Researcher: The target is a DNA-binding helix-turn-helix protein from Enterobacterales.

Target sequence: MWISHLLTLCKIIIKEGIMIPKRLKYARISNGYTQEQLAELVGIQGANSSSRLSSYEVGRTEPPFSLVVKIANLLDYPEYYFYTIDDDLASDLLEMHRNRTNPTKNKFYSSVIEEKKLSKKVDEAKRLAIEIIDCLNK

Starting nanobody, numbered sequentially: QVQLQESGGGLVQAGGSLRLSCAVSGIAVSDAQMYWYRQAPGKQRELVAIINRGGIPFYADSAKGRFTISRDNTKNTVYLQMDNLKPEDTAVYYCNAKYQGQRYWGQGTQVTVSS

Backbone model:
Amino acid sequence: MWISHLLTLCKIIIKEGIMIPKRLKYARISNGYTQEQLAELVGIQGANSSSRLSSYEVGRTEPPFSLVVKIANLLDYPEYYFYTIDDDLASDLLEMHRNRTNPTKNKFYSSVIEEKKLSKKVDEAKRLAIEIIDCLNK
Amino acid sequence: QVQLQESGGGLVQAGGSLRLSCAVSGIAVSDAQMYWYRQAPGKQRELVAIINRGGIPFYADSAKGRFTISRDNTKNTVYLQMDNLKPEDTAVYYCNAKYQGQRYWGQGTQVTVSS
């Protein structure tokens, strides 16, 4: 249910199709790129490429989604971060993304993995206990 | 401990090719964003290519169409295939890993392109 509600919210945000300009600016600066460097790396062509990126960062124009995906991949950001209005949610989503491959820091995945391991141990213990009881009763 | 070791540099004539290797230990290369930088004498260090954790490459304009970054997860190694080399490509080439907010550098390998 919670995952279903999150997926529904993501579809609504993507359907609106309005990138949040401060997300792009924050992500670029946090990774130490100038507007010119970012434009070069993601393939924004032409003599005014840094001006086009500046226009996206102030919200004057809307970048194509394919470009936002390239930027997200370059910066190691989730693409949905750039479409998340709520600052606290955006920060949480970014942290989840950064920790997704580190099971000790990703408490969601660590908890699921540990629960599955415990469940398997409990099931084996139950099976062994039944075998002992059956042996004693004949 | 994360360690990077570049190899494959050398002297080559203009129009030639070289493949640089960056052997990585201490982390899996698929968990890091991997970079190639270069620094020519008297110039600032410049970015050449990136391969992200998902294996997607990005190139500086100086490298586009001539250089190819790639990764072999089983050998834990990153490569830079350099084709159609020019004297302007002469530099020390550095491998760099960004892992969990930290950057790790190799010692560099010299590439010299004669005219």

Modeller: Every structure and effect on binding here is a computed prediction, not a measurement.

Researcher: Is this binder improved by Asn52Tyr, in CDR2?

Modeller: It appears not; predicted binding worsens. In the parent, our best design so far, Asn52 hydrogen-bonds to the backbone of target Asn73. The variant has no reliable placement, perhaps because tyrosine is too long to make that bond.

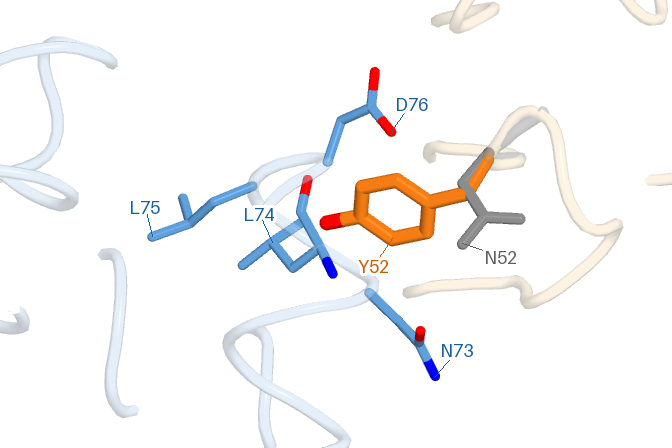
Asn52Tyr overlaid on the parent's pose near target Asn73, with the old side chain gray, the new one orange and target residues blue. Throughout, dashed lines are the polar contacts of just the one model drawn; a bond that most other predictions lack is treated as absent in the text.

Researcher: What's the verdict on Phe58Leu, in CDR2: tighter, looser or the same?

Modeller: Looser, by prediction. Phe58 rests against target Asn73 and Leu74, and with leucine the binding arrangement becomes uncertain. Leucine is hydrophobic too, but may lack the broad, flat face this patch needs.

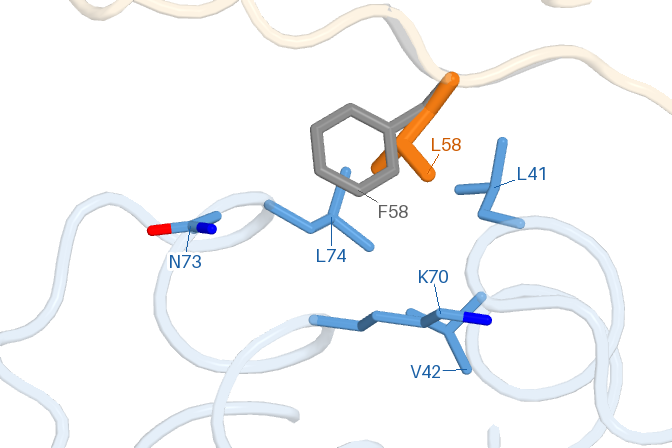
Phe58Leu overlaid on the parent's pose near target Leu41, Asn73 and Leu74.

Researcher: Would you tag Asp31Trp, in CDR1, as better, worse or a tie?

Modeller: Far better, as modelled. Asp31 only grazes target Thr101, whereas tryptophan packs against it and hydrogen-bonds to its backbone. The large ring, with its NH donor, seems suited to both jobs. Binder Arg53 also no longer sits close to the like-charged target Arg100. This variant becomes the parent.

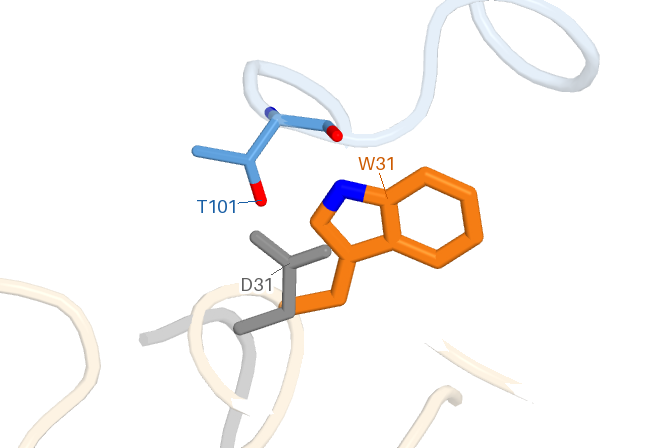
Asp31Trp beside target Thr101.

Researcher: If I drop the variant combining Arg53Trp in CDR2 with Tyr99Gly and Gln100Lys in CDR3, do I miss a better binder?

Modeller: No, predicted binding falls sharply. The parent's Arg53 forms a salt bridge with target Asp76, hydrogen-bonds to Thr101 and the backbones of His97 and Arg98, and packs on Arg98. Binder Tyr99 hydrogen-bonds to target Asn102, while binder Gln100 brushes Asn102 and Lys105. No dependable complex emerges, and the blame can't be divided from this variant alone.

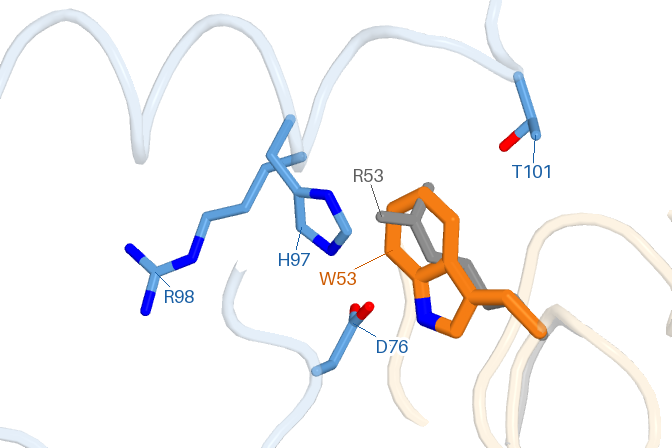
Arg53Trp overlaid on the parent's pose near target Asp76, His97, Arg98 and Thr101.

Researcher: Does Arg53Lys leave binding increased, decreased or unchanged?

Modeller: Greatly decreased, in the prediction. Lysine keeps the salt bridge to target Asp76 but loses the hydrogen bonds to His97, Arg98 and Thr101, and lies near the positive Arg100. Charge alone seems insufficient: arginine's branched tip can serve several partners at once.

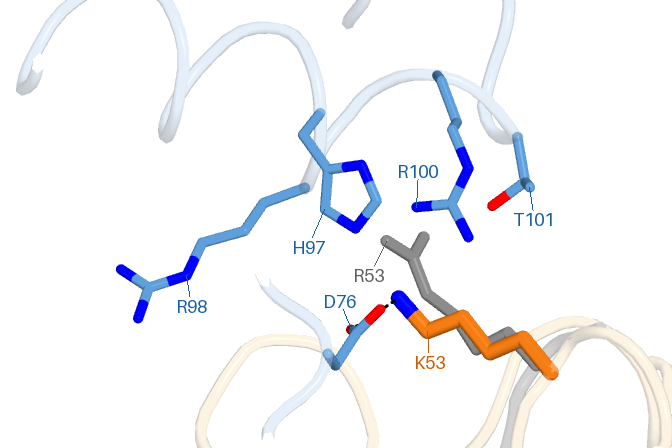
Arg53Lys among target Asp76, His97, Arg98, Arg100 and Thr101.

Researcher: Does Gln33Phe, in CDR1, improve the binder?

Modeller: It appears not; modelled binding is much worse. Gln33 hydrogen-bonds to the backbone of target Leu74, which a phenylalanine side chain cannot do. The variant finds no convincing position, so in this parent the lost bond may go uncompensated.

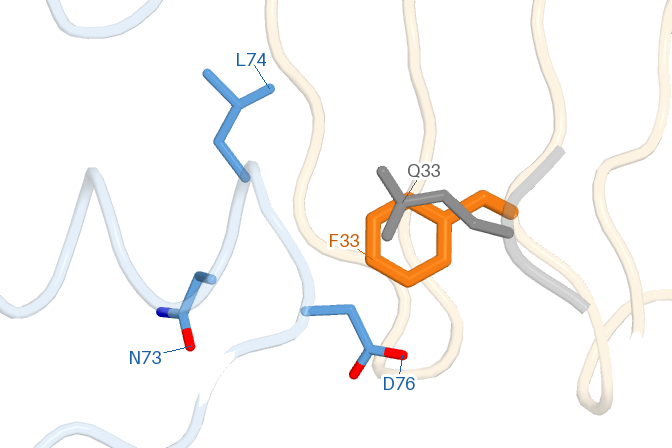
Gln33Phe near target Asn73, Leu74 and Asp76.

Researcher: Tighter, looser or the same with Phe58Lys?

Modeller: Much looser, by prediction. The ring lying on target Asn73 and Leu74 gives way to a flexible, charged chain, and the placement is again unresolved. As with leucine, losing the aromatic face is a plausible cause.

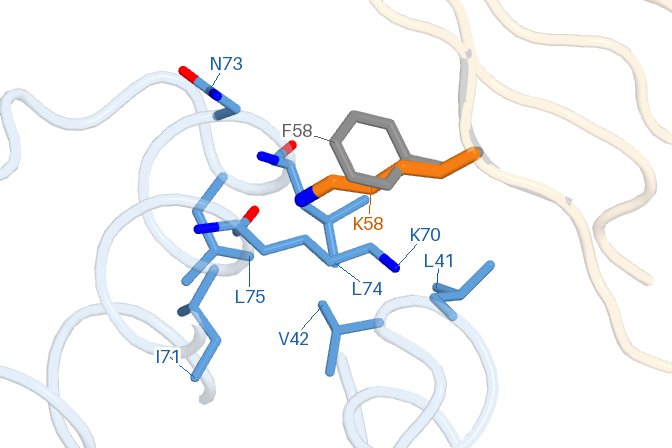
Phe58Lys overlaid on the parent's pose near target Lys70, Asn73 and Leu74.

Researcher: Better, worse or a tie for Arg53Trp alone?

Modeller: Far worse, as computed. Tryptophan hydrogen-bonds to target Asp76 and packs on Arg100, but gives up the salt bridge and the bonds to His97, Arg98 and Thr101. Bulk apparently cannot replace that network, and this mutation is costly even without the CDR3 changes.

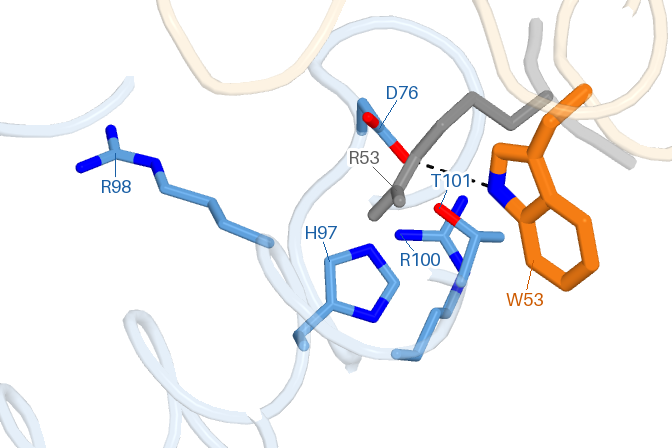
Arg53Trp among target Asp76, His97, Arg98, Arg100 and Thr101.

Researcher: Would skipping Gln33Leu mean missing a better binder?

Modeller: No, binding is expected to decline steeply. Leucine also removes the hydrogen bond to the backbone of target Leu74 and leaves the pose in doubt. A hydrophobic replacement here, by itself, seems a poor trade.

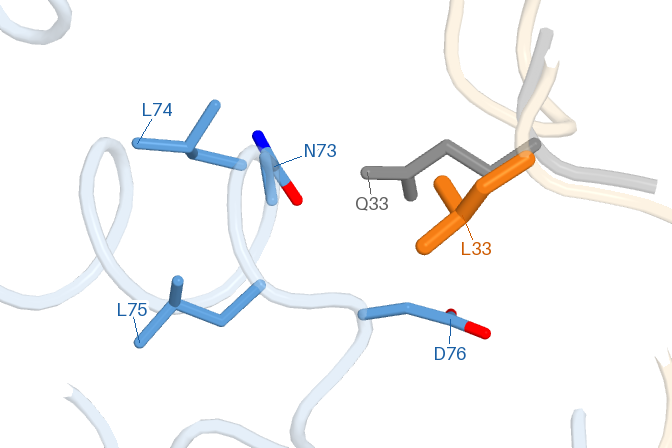
Gln33Leu near target Asn73, Leu74, Leu75 and Asp76.

Researcher: How would you classify Gln33Phe together with Tyr59Phe, in CDR2, and Gln100Asp?

Modeller: Predicted binding is increased. Phe33 trades the backbone bond for packing on target Leu74 and Asp76. Binder position 59 only skims target Glu40 and Leu41, before and after. Binder Asp100 turns a faint contact into a salt bridge with target Lys105. Meanwhile, binder Trp31 gains packing on target Pro103 and Thr104, and binder Arg53 packs on Thr101 but loses its bond to His97.

Gln33Phe alone scored poorly, so its effect depends on its company. The salt bridge may help, but no variant isolates it. All three mutations carry forward.

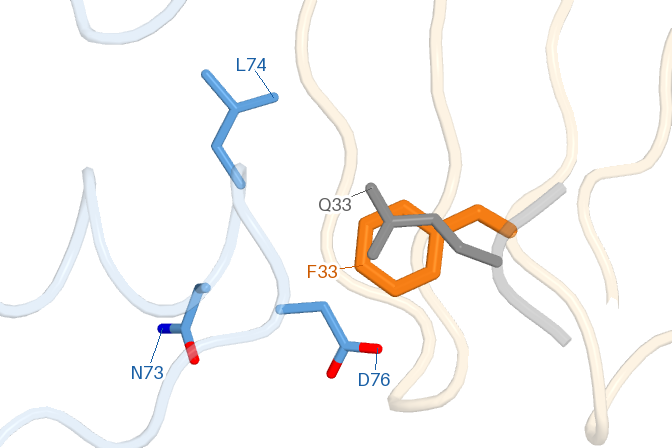
Gln33Phe beside target Asn73, Leu74 and Asp76.

Researcher: Is the binder improved by combining Trp31Tyr with the CDR2 mutations Ile56Asn and Phe58Trp?

Modeller: It appears not; predicted binding is far weaker. In the parent, Trp31 packs on target Pro103 and Thr104, Ile56 on Asn73, and Phe58 on Leu41, Asn73 and Leu74. The variant has no trustworthy pose. A smaller ring, a polar replacement and a larger ring could each disturb packing, and their effects can't be separated.

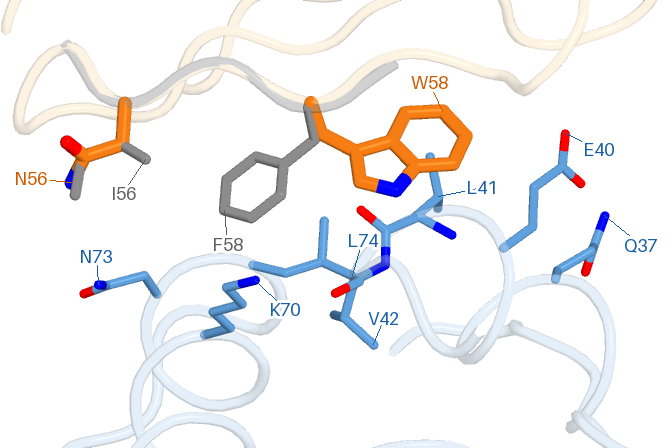
Phe58Trp and Ile56Asn overlaid on the parent's pose near target Leu41, Lys70, Asn73 and Leu74.

Researcher: What's your verdict on Tyr99Phe?

Modeller: Tighter, as modelled. In this parent, Tyr99 makes only glancing contact with target Asn102 and Thr104. Phenylalanine packs on Asn102, although binder Trp31 loses its packing on Thr104. Removing the hydroxyl may let the ring settle closer to the target's loop. This becomes the parent.

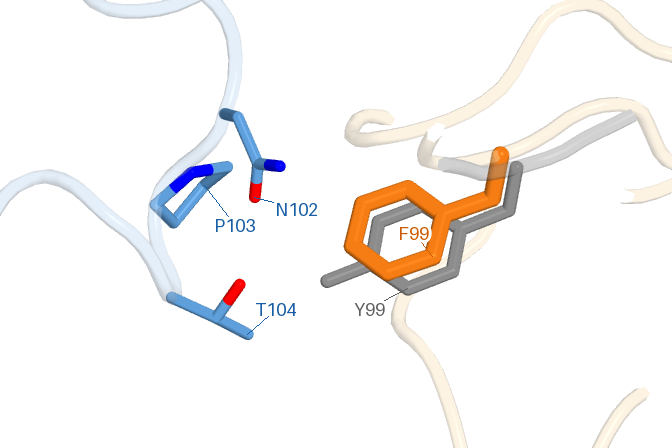
Tyr99Phe beside target Asn102, Pro103 and Thr104.

Researcher: Which tag does Phe99Leu get?

Modeller: Far worse, by prediction. Leucine loses the packing on target Asn102 and makes no lasting contact. Other binder contacts go too: Trp31 with target Pro103, Arg53's hydrogen bond to Thr101, and Asp100's salt bridge with Lys105. The ring may help hold this whole stretch of target against the binder.

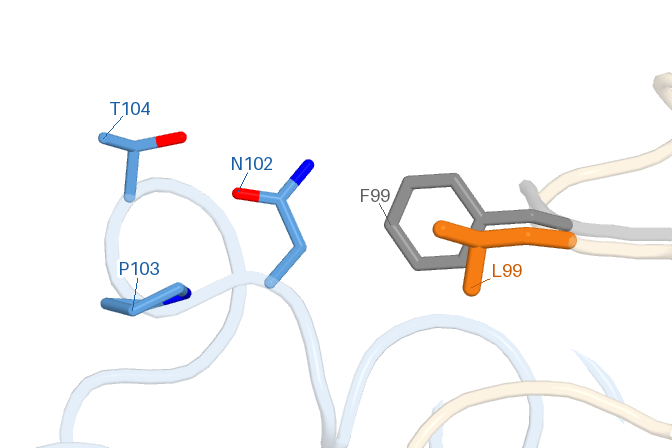
Phe99Leu near target Asn102, Pro103 and Thr104.

Researcher: I'm tempted to drop Ile50Val, in CDR2. Would I miss a better binder?

Modeller: No, computed binding drops a long way. Ile50 packs on target Leu41, while valine, one carbon smaller, hardly reaches Leu41 or Leu74. Binder Phe33 shifts from target Leu74 to Leu75, and binder Arg53 loses Thr101. Binder Tyr35 gains a hydrogen bond to target Tyr33 and Arg53 packs on Asp76, apparently without making up the loss. The fit here seems to be exacting.

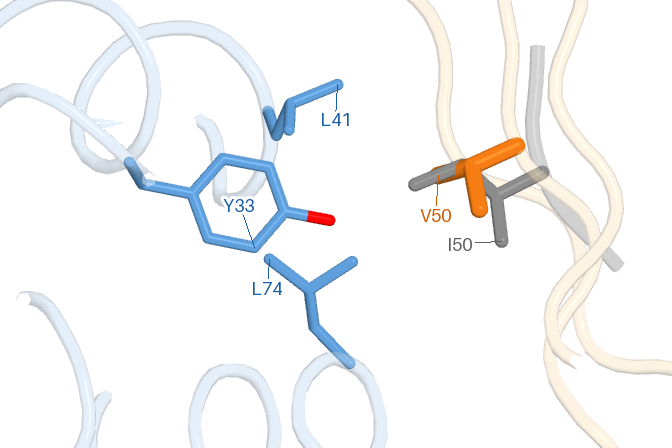
Ile50Val near target Tyr33, Leu41 and Leu74.

Researcher: Increased, decreased or unchanged with Arg53Ile?

Modeller: Decreased, in the prediction. Isoleucine cannot keep the salt bridge to target Asp76 or the hydrogen bond to Thr101, and only brushes Asp76 and Arg100. Binder Phe58 gains packing on target Leu41, but binder Trp31 and Phe99 lose theirs on Pro103 and Asn102. Arginine again seems to link two parts of the site.

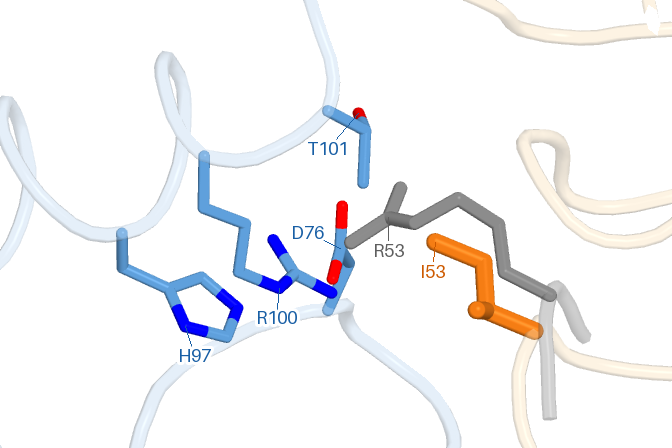
Arg53Ile among target Asp76, His97, Arg100 and Thr101.

Researcher: Do Phe33Lys, Asn52Ser and the CDR3 mutation Lys98Arg together improve the binder?

Modeller: It appears not; modelled binding worsens greatly. Lys33 exchanges packing on target Leu74 and Asp76 for hydrogen bonds to target Asn31 and the Leu74 backbone. Ser52 loses the bond to the backbone of target Asn73, and binder position 98 remains marginal. Binder Arg53 shifts its packing from target Thr101 to Asp76, and Phe58 gains Leu41, while binder Asp100 loses a hydrogen bond to target Asn102. The losses seem to outweigh the gains, though no single mutation can be blamed.

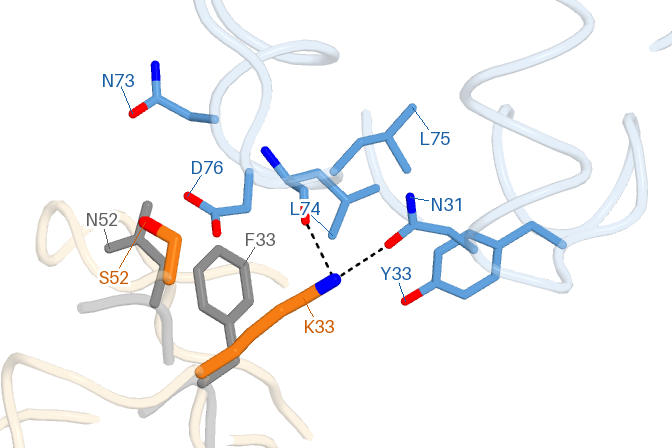
Phe33Lys and Asn52Ser near target Asn31, Asn73, Leu74 and Asp76.

Researcher: Which design is best overall?

Modeller: The one carrying Asp31Trp, Gln33Phe, Tyr59Phe, Tyr99Phe and Gln100Asp. It is predicted to bind far better than the start, with a confidently modelled interface.

Its sequence: QVQLQESGGGLVQAGGSLRLSCAVSGIAVSWAFMYWYRQAPGKQRELVAIINRGGIPFFADSAKGRFTISRDNTKNTVYLQMDNLKPEDTAVYYCNAKFDGQRYWGQGTQVTVSS

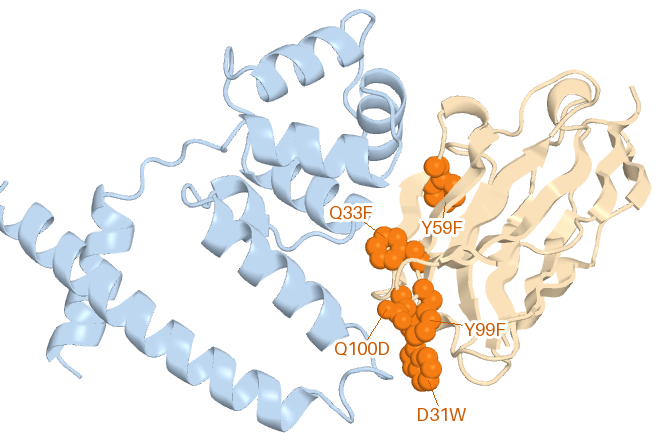
The final complex, with the target pale blue, the binder pale orange and side chains that differ from the start as orange spheres.

Researcher: So what does this target want from a binder?

Modeller: The predictions favor close packing on target Leu41, Asn73 and Leu74, through isoleucine at binder position 50 and phenylalanine at 58. Binder Asn52 bonds to the backbone of target Asn73, and arginine at 53 bridges Asp76 and Thr101. Binder Leu47 and Ile56 add packing, and Asp61 and Lys64 contact target Glu40, but none of these four is varied alone.

Along target residues 101 to 105, the predictions favor aromatic rings, with tryptophan at binder position 31 and phenylalanine at 99. Aspartate at binder position 100, facing target Lys105, and phenylalanine at 33 are supported only as a package with Tyr59Phe.

They argue against shrinking Ile50, putting tyrosine at 52, replacing Arg53 even with lysine, removing the rings at 58 or 99, and making Gln33 hydrophobic on its own.